The target is a CopY family transcriptional repressor from Armatimonadota, possibly a single domain of it.

Target sequence: MIGSGLSRREREIVDILHRLGKSTAAEVHEAMTDAPSYSAVRSILRILEEKGHIRHEEDGKRYVYLPAEPRQAAAKSALNQVVQTFFGGSLEGMVRTFLSGDETTVSDEELNRLSAIIEQAKAKDKP

Starting nanobody, numbered sequentially along the chain: QVQLVESGGGLVQPGGSLRLSCVASGFTVSDYGINWFRQAPGKEREFVAGVLYSGGRTYYADSVKGRFTVSRDDAKNTVYLQMNSLKPEDTGVYYCKRLDDDEETDLWGQGTQVTVSS

Predicted complex (target, then binder):
């Protein structure tokens, strides 16, 4: 449990969403055992979304939360496996190999978008 | 005035059926999740069944799955609890509760008595 990357409360919320499906924050809060405050539940939901475990939709009235798409989770897991298996966990090594491949065509525009993504990642970790 | 009013309770023999109603006034029932709870004498209120806000999906406590069904009638602004194959342990006061994202104030009905005895 401690080594999974999710706190006990985070895991409880993820389990609730898998069991119930699309749920509002109030519905998640109601389903918890000895729940923390409503504002704490909303903060945990935000954290879980930032971590990629859940997402939300809007219908013009309320946010509803649900587990992250299985395809997104599978893609992230597959990417991590490739980095570990072939590059020893080196993201830099993987990126070097991808960008220097004969069959790879990356436009200046796409490189600029990639650079922006990297800068956003650095800023998100610093605040 | 915002309120929930339960009705439909009564005395029934084991194996019998009842349908409870939860009528909402002062708000649109389909804008919220609505849960049913029950409280037996000397016990704490316990969750029975509910209907989620999004898509109207229903969900149930293990003790009532397959016997109870929640439904919602938006035209009548009402949530129903159909209770079949009733057992003595289903006896209690049944309440409906509105789940609200924007306020931390619980909204409960006053309850309706269900008694299952031979």
């Amino acid at each position: 449990m401690i080594g999974s990357g999710l706190s006990r409360r985070e895991r409880e919320i993820v389990d609730i969403l898998h069991r119930l499906g699309k749920s509002t924050a109030a519905e998640v809060h109601e389903a918890m055992t000895d729940a923390p405050s409503y504002s704490a539940v909303r903060s945990i939901l935000r954290i879980l979304e930032e971590k990629g475990h859940i997402r939300h939709e809007e219908d013009g009235k309320r946010y509803v939360y649900l587990p992250a798409e299985p395809r997104q989770a599978a893609a992230k897991s597959a990417l991590n496996q490739v980095v570990q298996t072939f590059f020893g966990g080196s993201l830099e090594g993987m990126v070097r190999t991808f960008l220097s491949g004969d069959e790879t065509t990356v436009s200046d525009e796409e490189l600029n978008r990639l650079s922006a993504i990297i800068e956003q990642a650095k800023a998100k970790d610093k605040p | 005035q915002v309120q929930l009013v339960e009705s439909g309770g009564g005395l029934v023999q084991p194996g019998g059926s009842l349908r409870l109603s939860c009528v909402a006034s002062g708000f649109t029932v389909s804008d919220y999740g609505i849960n049913w709870f029950r409280q037996a004498p000397g016990k704490e209120r316990e969750f029975v069944a509910g209907v989620l806000y999004s898509g109207g999906r229903t969900y149930y406590a293990d003790s009532v799955k397959g016997r109870f069904t929640v439904s919602r009638d938006d035209a009548k602004n009402t949530v129903y609890l159909q209770m079949n194959s009733l057992k003595p342990e289903d006896t209690g006061v049944y309440y409906c509760k509105r789940l609200d994202d924007d306020e931390e104030t619980d909204l409960w009905g006053q309850g309706t008595q269900v008694t299952v005895s031979s």

All structures and effects on binding described here are computed, and none has been tested experimentally.

## Mutant 1: S54R and L99D

The binder's S54, in CDR2, grazes target K22 and V64, while L99, in CDR3, packs against target E27 and E30. What do S54R and L99D do?

Result: The mutant is a far poorer predicted binder, with no reliable pose, so the starting sequence remains the working design. Aspartate beside two glutamates may be repelled, as may arginine near target K22.

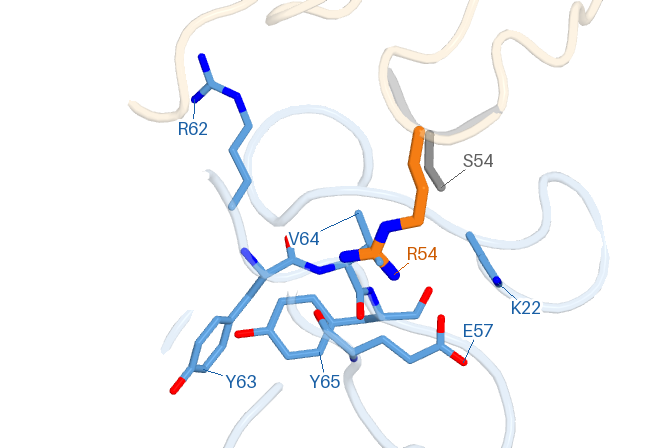
S54R near target K22, R62 and V64, with the old side chain gray, the new one orange and target residues blue. Throughout, dashed lines are the polar contacts of just the one model drawn; a bond that most other predictions lack is treated as absent in the text.

## Mutant 2: V51R and K97Y

Binder V51, in CDR2, brushes target E27, and K97, in CDR3, forms a salt bridge with target E30. How do V51R and K97Y fare?

Result: Together they make a much poorer predicted binder that cannot be placed with confidence. Tyrosine lacks the charge for the salt bridge, though the bulky arginine could also be responsible.

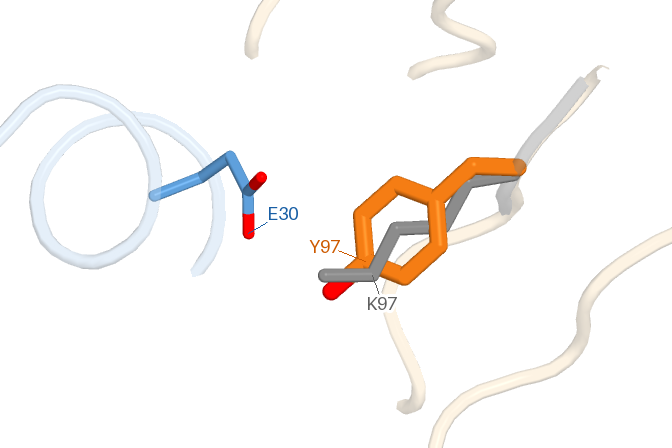
K97Y beside target E30.

## Mutant 3: Y32D and Y53R

The binder's Y32, in CDR1, rests on target R62. Its Y53, in CDR2, packs against target T24, D59, R62 and V64 and hydrogen-bonds to D59 and, through its own backbone, E27. What follows from Y32D with Y53R?

Result: This is a far poorer predicted binder, lacking a dependable pose. The new charges look complementary to target R62 and D59, but probably cannot replace the packing of two aromatic rings.

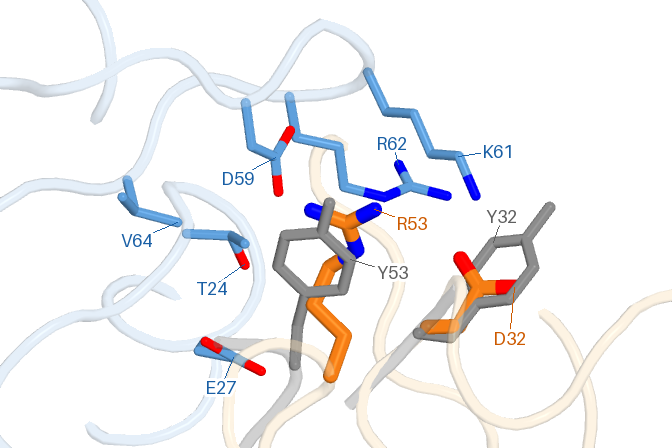
Y53R and Y32D with target T24, D59, R62 and V64.

## Mutant 4: G33D and S54N

Binder G33, in CDR1, lies lightly against target E27, as S54 does against target K22 and V64. What happens with G33D and S54N?

Result: No convincing complex forms, and the mutant is a much poorer predicted binder. Replacing glycine may crowd the loop, here with a negative charge near target E27. The asparagine's share is unknown.

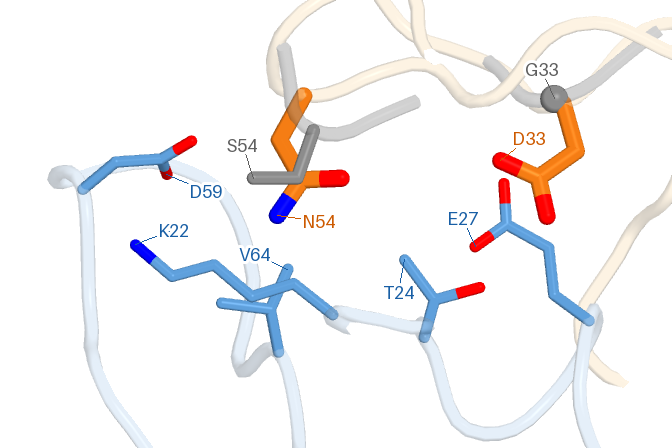
G33D and S54N near target K22, E27 and V64.

## Mutant 5: S54Y and L99H

S54Y puts a ring where the binder skims target K22 and V64, and L99H replaces the leucine lying on target E27 and E30. How does the pair do?

Result: It gives a far poorer predicted binder with an uncertain pose. Histidine may fit the glutamates' carbon chains less well than leucine, but the two substitutions cannot be judged separately.

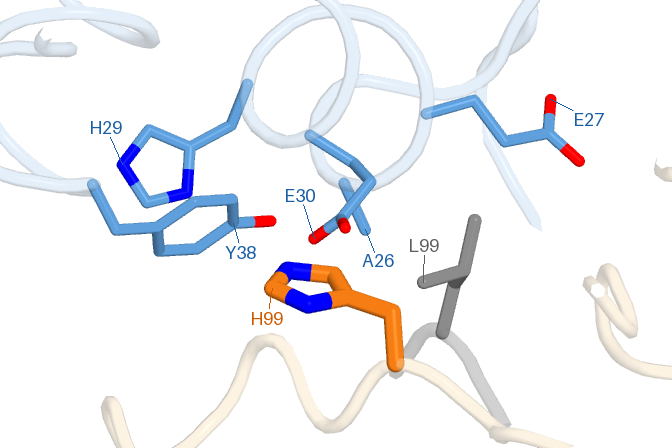
L99H near target A26, E27 and E30.

## Mutant 6: D31N and E104D

The binder's D31, in CDR1, packs and forms a salt bridge with target K61, and its backbone hydrogen-bonds to target R62. Binder E104, in CDR3, has no lasting contact. What do D31N and E104D change?

Result: Conservative as they look, they yield a much poorer predicted binder with no trustworthy pose. Losing the charge that pairs with target K61 is the likelier cause, although the shorter D104 could disturb CDR3.

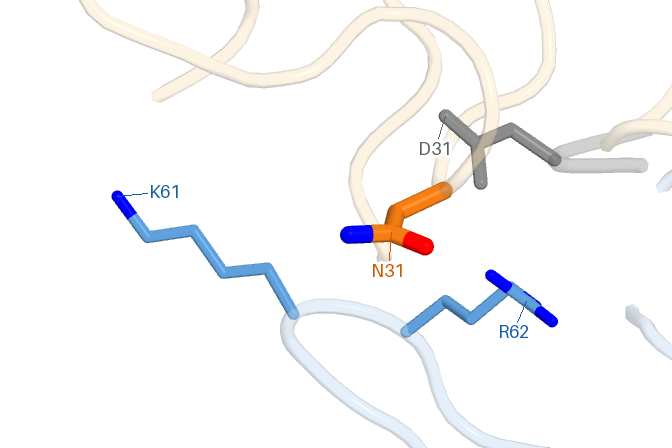
D31N beside target K61 and R62.

## Mutant 7: Y53F and S54T

Y53F removes the hydroxyl from the binder tyrosine that hydrogen-bonds to target D59. S54T adds a methyl group near target K22 and V64. What is the effect?

Result: The mutant is a far poorer predicted binder, and its position is unresolved. The ring alone may not suffice at binder position 53, though branched threonine might also strain the loop.

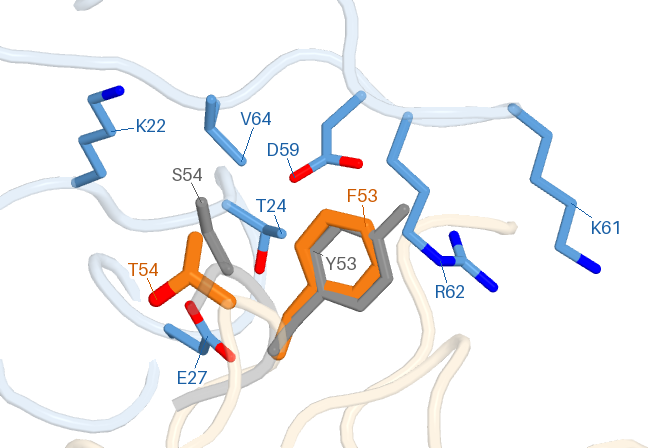
Y53F and S54T with target K22, T24, D59 and V64.

## Mutant 8: Y32D and S54F

Binder Y32 lies against target R62, and S54 only just reaches target K22 and V64. How does Y32D do alongside S54F?

Result: A much poorer predicted binder emerges, without a credible pose. Both mutants carrying Y32D fare this way, suggesting that target R62 prefers a ring to lean on. Phenylalanine's own effect is unclear.

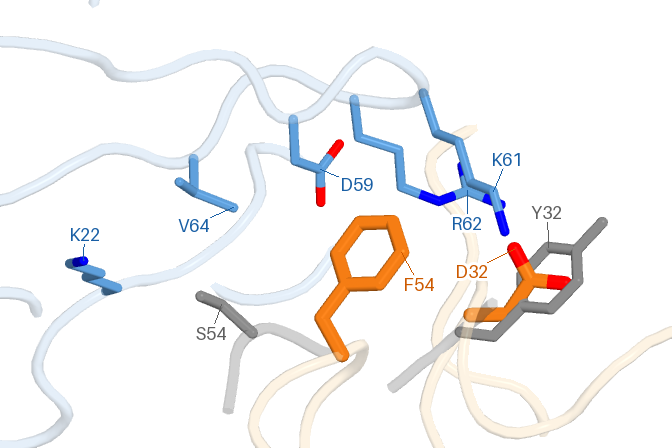
S54F and Y32D near target K22, D59 and R62.

## Mutant 9: G33H and Y53K

The binder's G33 grazes target E27, and Y53 sits among target T24, D59, R62 and V64. What comes of G33H with Y53K?

Result: This mutant is a far poorer predicted binder and has no reliable placement. Histidine may be too large for the glycine's space, and flexible lysine is unlikely to pack as tyrosine does.

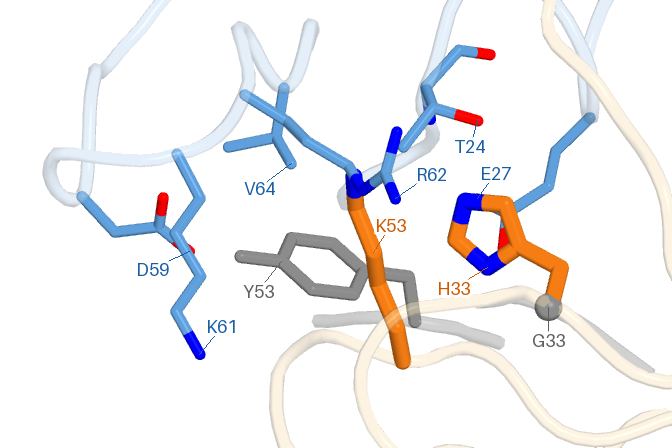
Y53K and G33H with target T24, E27, D59 and R62.

## Mutant 10: R57V and Y59W

Binder R57 and Y59, both in CDR2, pack against target L20, and R57 also hydrogen-bonds to the backbone of target R19 and L20. What do R57V and Y59W do?

Result: The mutant is a better predicted binder and becomes the working design. W59 covers target A31 as well as L20, while V57 gives up the hydrogen bonds and only brushes L20. Elsewhere, binder Y32 gains a hydrogen bond to target R62, and S54 packs on target K22. The larger ring plausibly suits this nonpolar patch, though either substitution could supply the gain.

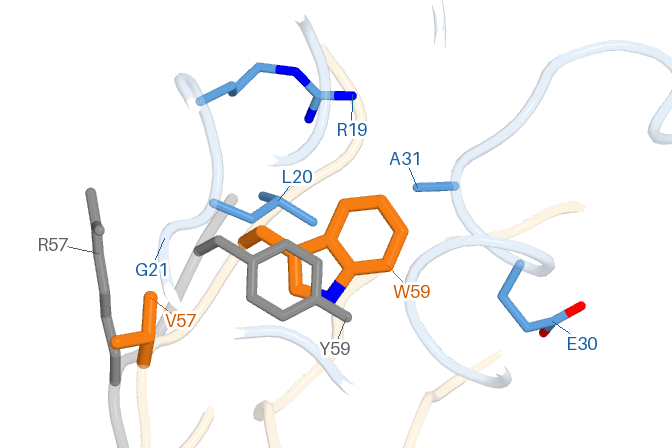
Y59W and R57V near target R19, L20 and A31.

## Mutant 11: D31E and D101H

Binder D31 pairs with target K61. In CDR3, D101 hydrogen-bonds to the backbone of target A26, and to target Y38 through both its side chain and backbone. How do D31E and D101H compare?

Result: They make a poorer predicted binder than the working design, which stays. E31 keeps its salt bridge and backbone bond but stops packing on K61. H101 packs and hydrogen-bonds with target T24 and R62, yet retains only the backbone bond to Y38. Target A26 lies near the start of a helix, where exposed backbone amides often favor a carboxylate, so losing that bond may matter.

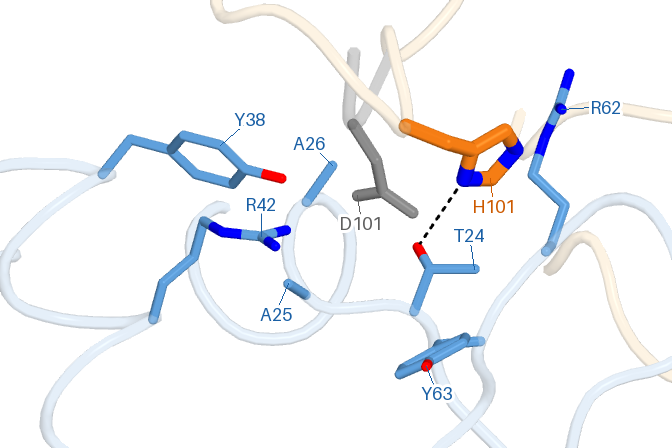
D101H among target T24, A26, Y38 and R62.

## Mutant 12: Y32L and Y53F

Binder Y32 now packs and hydrogen-bonds with target R62, while Y53 still hydrogen-bonds to target D59. What happens with Y32L and Y53F?

Result: The mutant is a much poorer predicted binder, with no dependable pose. Both side chains stay hydrophobic but lack a hydroxyl. This second setback with Y53F hints that the bond to target D59 is important.

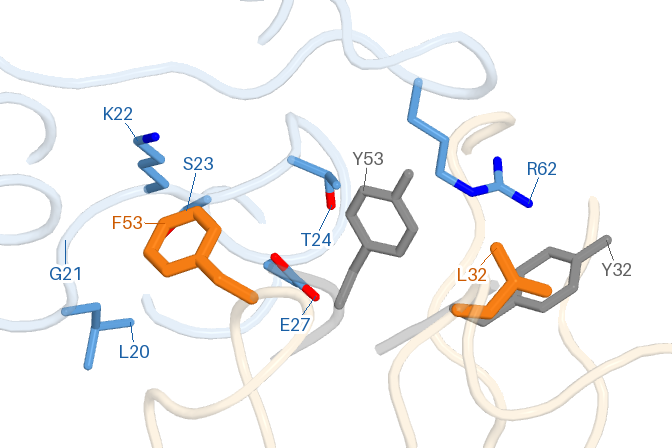
Y53F and Y32L with target T24, E27 and R62.

## Mutant 13: S54F and D101E

The binder's S54 packs on target K22, and D101 hydrogen-bonds to target A26 and Y38. What follows from S54F with D101E?

Result: This better predicted binder takes over as the working design. F54 packs against target K22 and D59. E101 keeps the aspartate's bonds, adds one to target T24, and packs on target T24, A26 and R62, probably thanks to its longer reach. The gain, which neither substitution can claim alone, comes despite binder Y32 losing its hydrogen bond to R62 and binder D106 nearing the like-charged target E30. Phenylalanine is evidently tolerated here, casting more suspicion on Y32D in mutant 8.

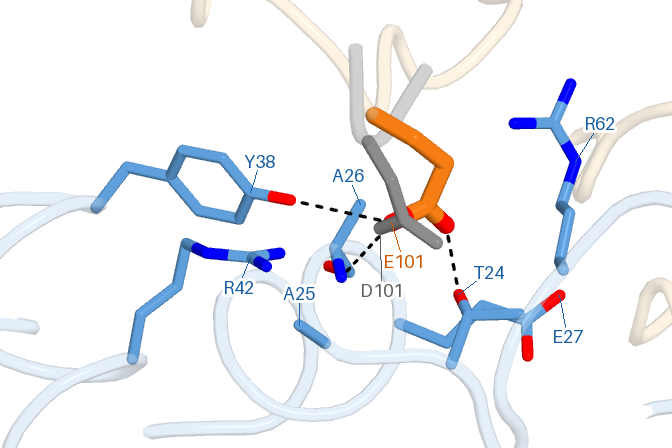
D101E among target T24, A26, Y38 and R62.

## Mutant 14: I34M and E104I

Neither binder I34, in CDR1, nor E104, in CDR3, touches the target consistently. What do I34M and E104I do?

Result: The mutant is a better predicted binder, and both substitutions join the working design. Neither new residue makes steady contact, but binder E103 gains hydrogen bonds to the backbone of target Y38 and S39, while E101 stops packing on target T24. The effect seems indirect, perhaps a shift in CDR3, and the contacts do not show which substitution causes it.

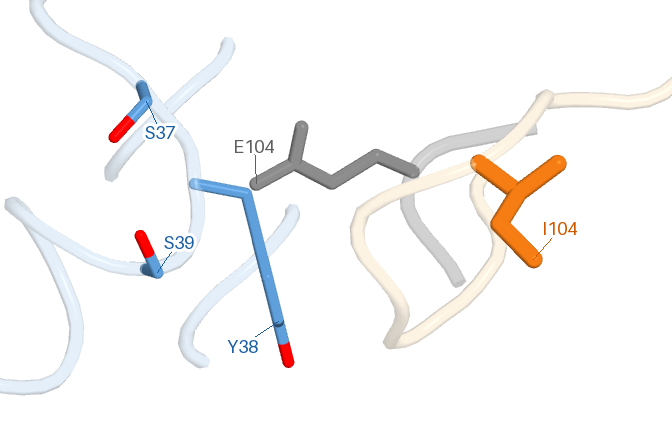
E104I near target S37, Y38 and S39.

## Mutant 15: Y53D and L99M

Binder Y53 retains its packing and now also bonds to the backbone of target D59. Binder L99 rests on target A26, E27 and E30. How do Y53D and L99M fare?

Result: They produce a far poorer predicted binder with no convincing pose, and are dropped. Aspartate removes the ring and brings a like charge toward target D59, which could mask any effect of the milder methionine.

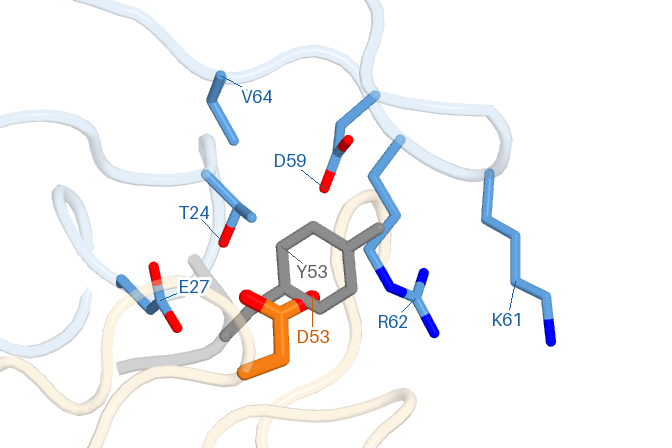
Y53D among target T24, D59, R62 and V64.

## What the predictions favor

The best design is mutant 14, carrying I34M, S54F, R57V, Y59W, D101E and E104I. It is a far better predicted binder than the start, with a confidently modeled interface.

Final sequence: QVQLVESGGGLVQPGGSLRLSCVASGFTVSDYGMNWFRQAPGKEREFVAGVLYFGGVTWYADSVKGRFTVSRDDAKNTVYLQMNSLKPEDTGVYYCKRLDEDEITDLWGQGTQVTVSS

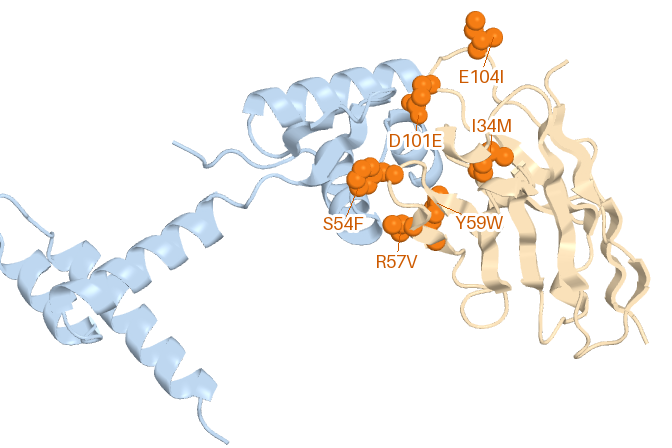
The final complex, with the target pale blue, the binder pale orange and the side chains that differ from the start as orange spheres.

Substitutions always come in pairs, so preferences at single positions are inferences. The predictions favor tyrosine at binder position 53, packing among target T24, R62 and V64 and bonding to D59, and another at 32 against target R62. Around these they favor nonpolar side chains: binder F54 on target K22 and D59, W59 on target L20 and A31, L52 on target L20 and E27, and L99 on target A26, E27 and E30.

The favored charges are binder D31 opposite target K61 and binder K97 opposite target E30. Glutamates at binder positions 101 and 103 supply hydrogen bonds, the first to target T24, A26 and Y38, the second to the backbone of target Y38 and S39.

The models argue against replacing the binder's Y32, Y53 or L99, enlarging G33, neutralizing either salt bridge, or placing acidic side chains against target E27, E30 or D59.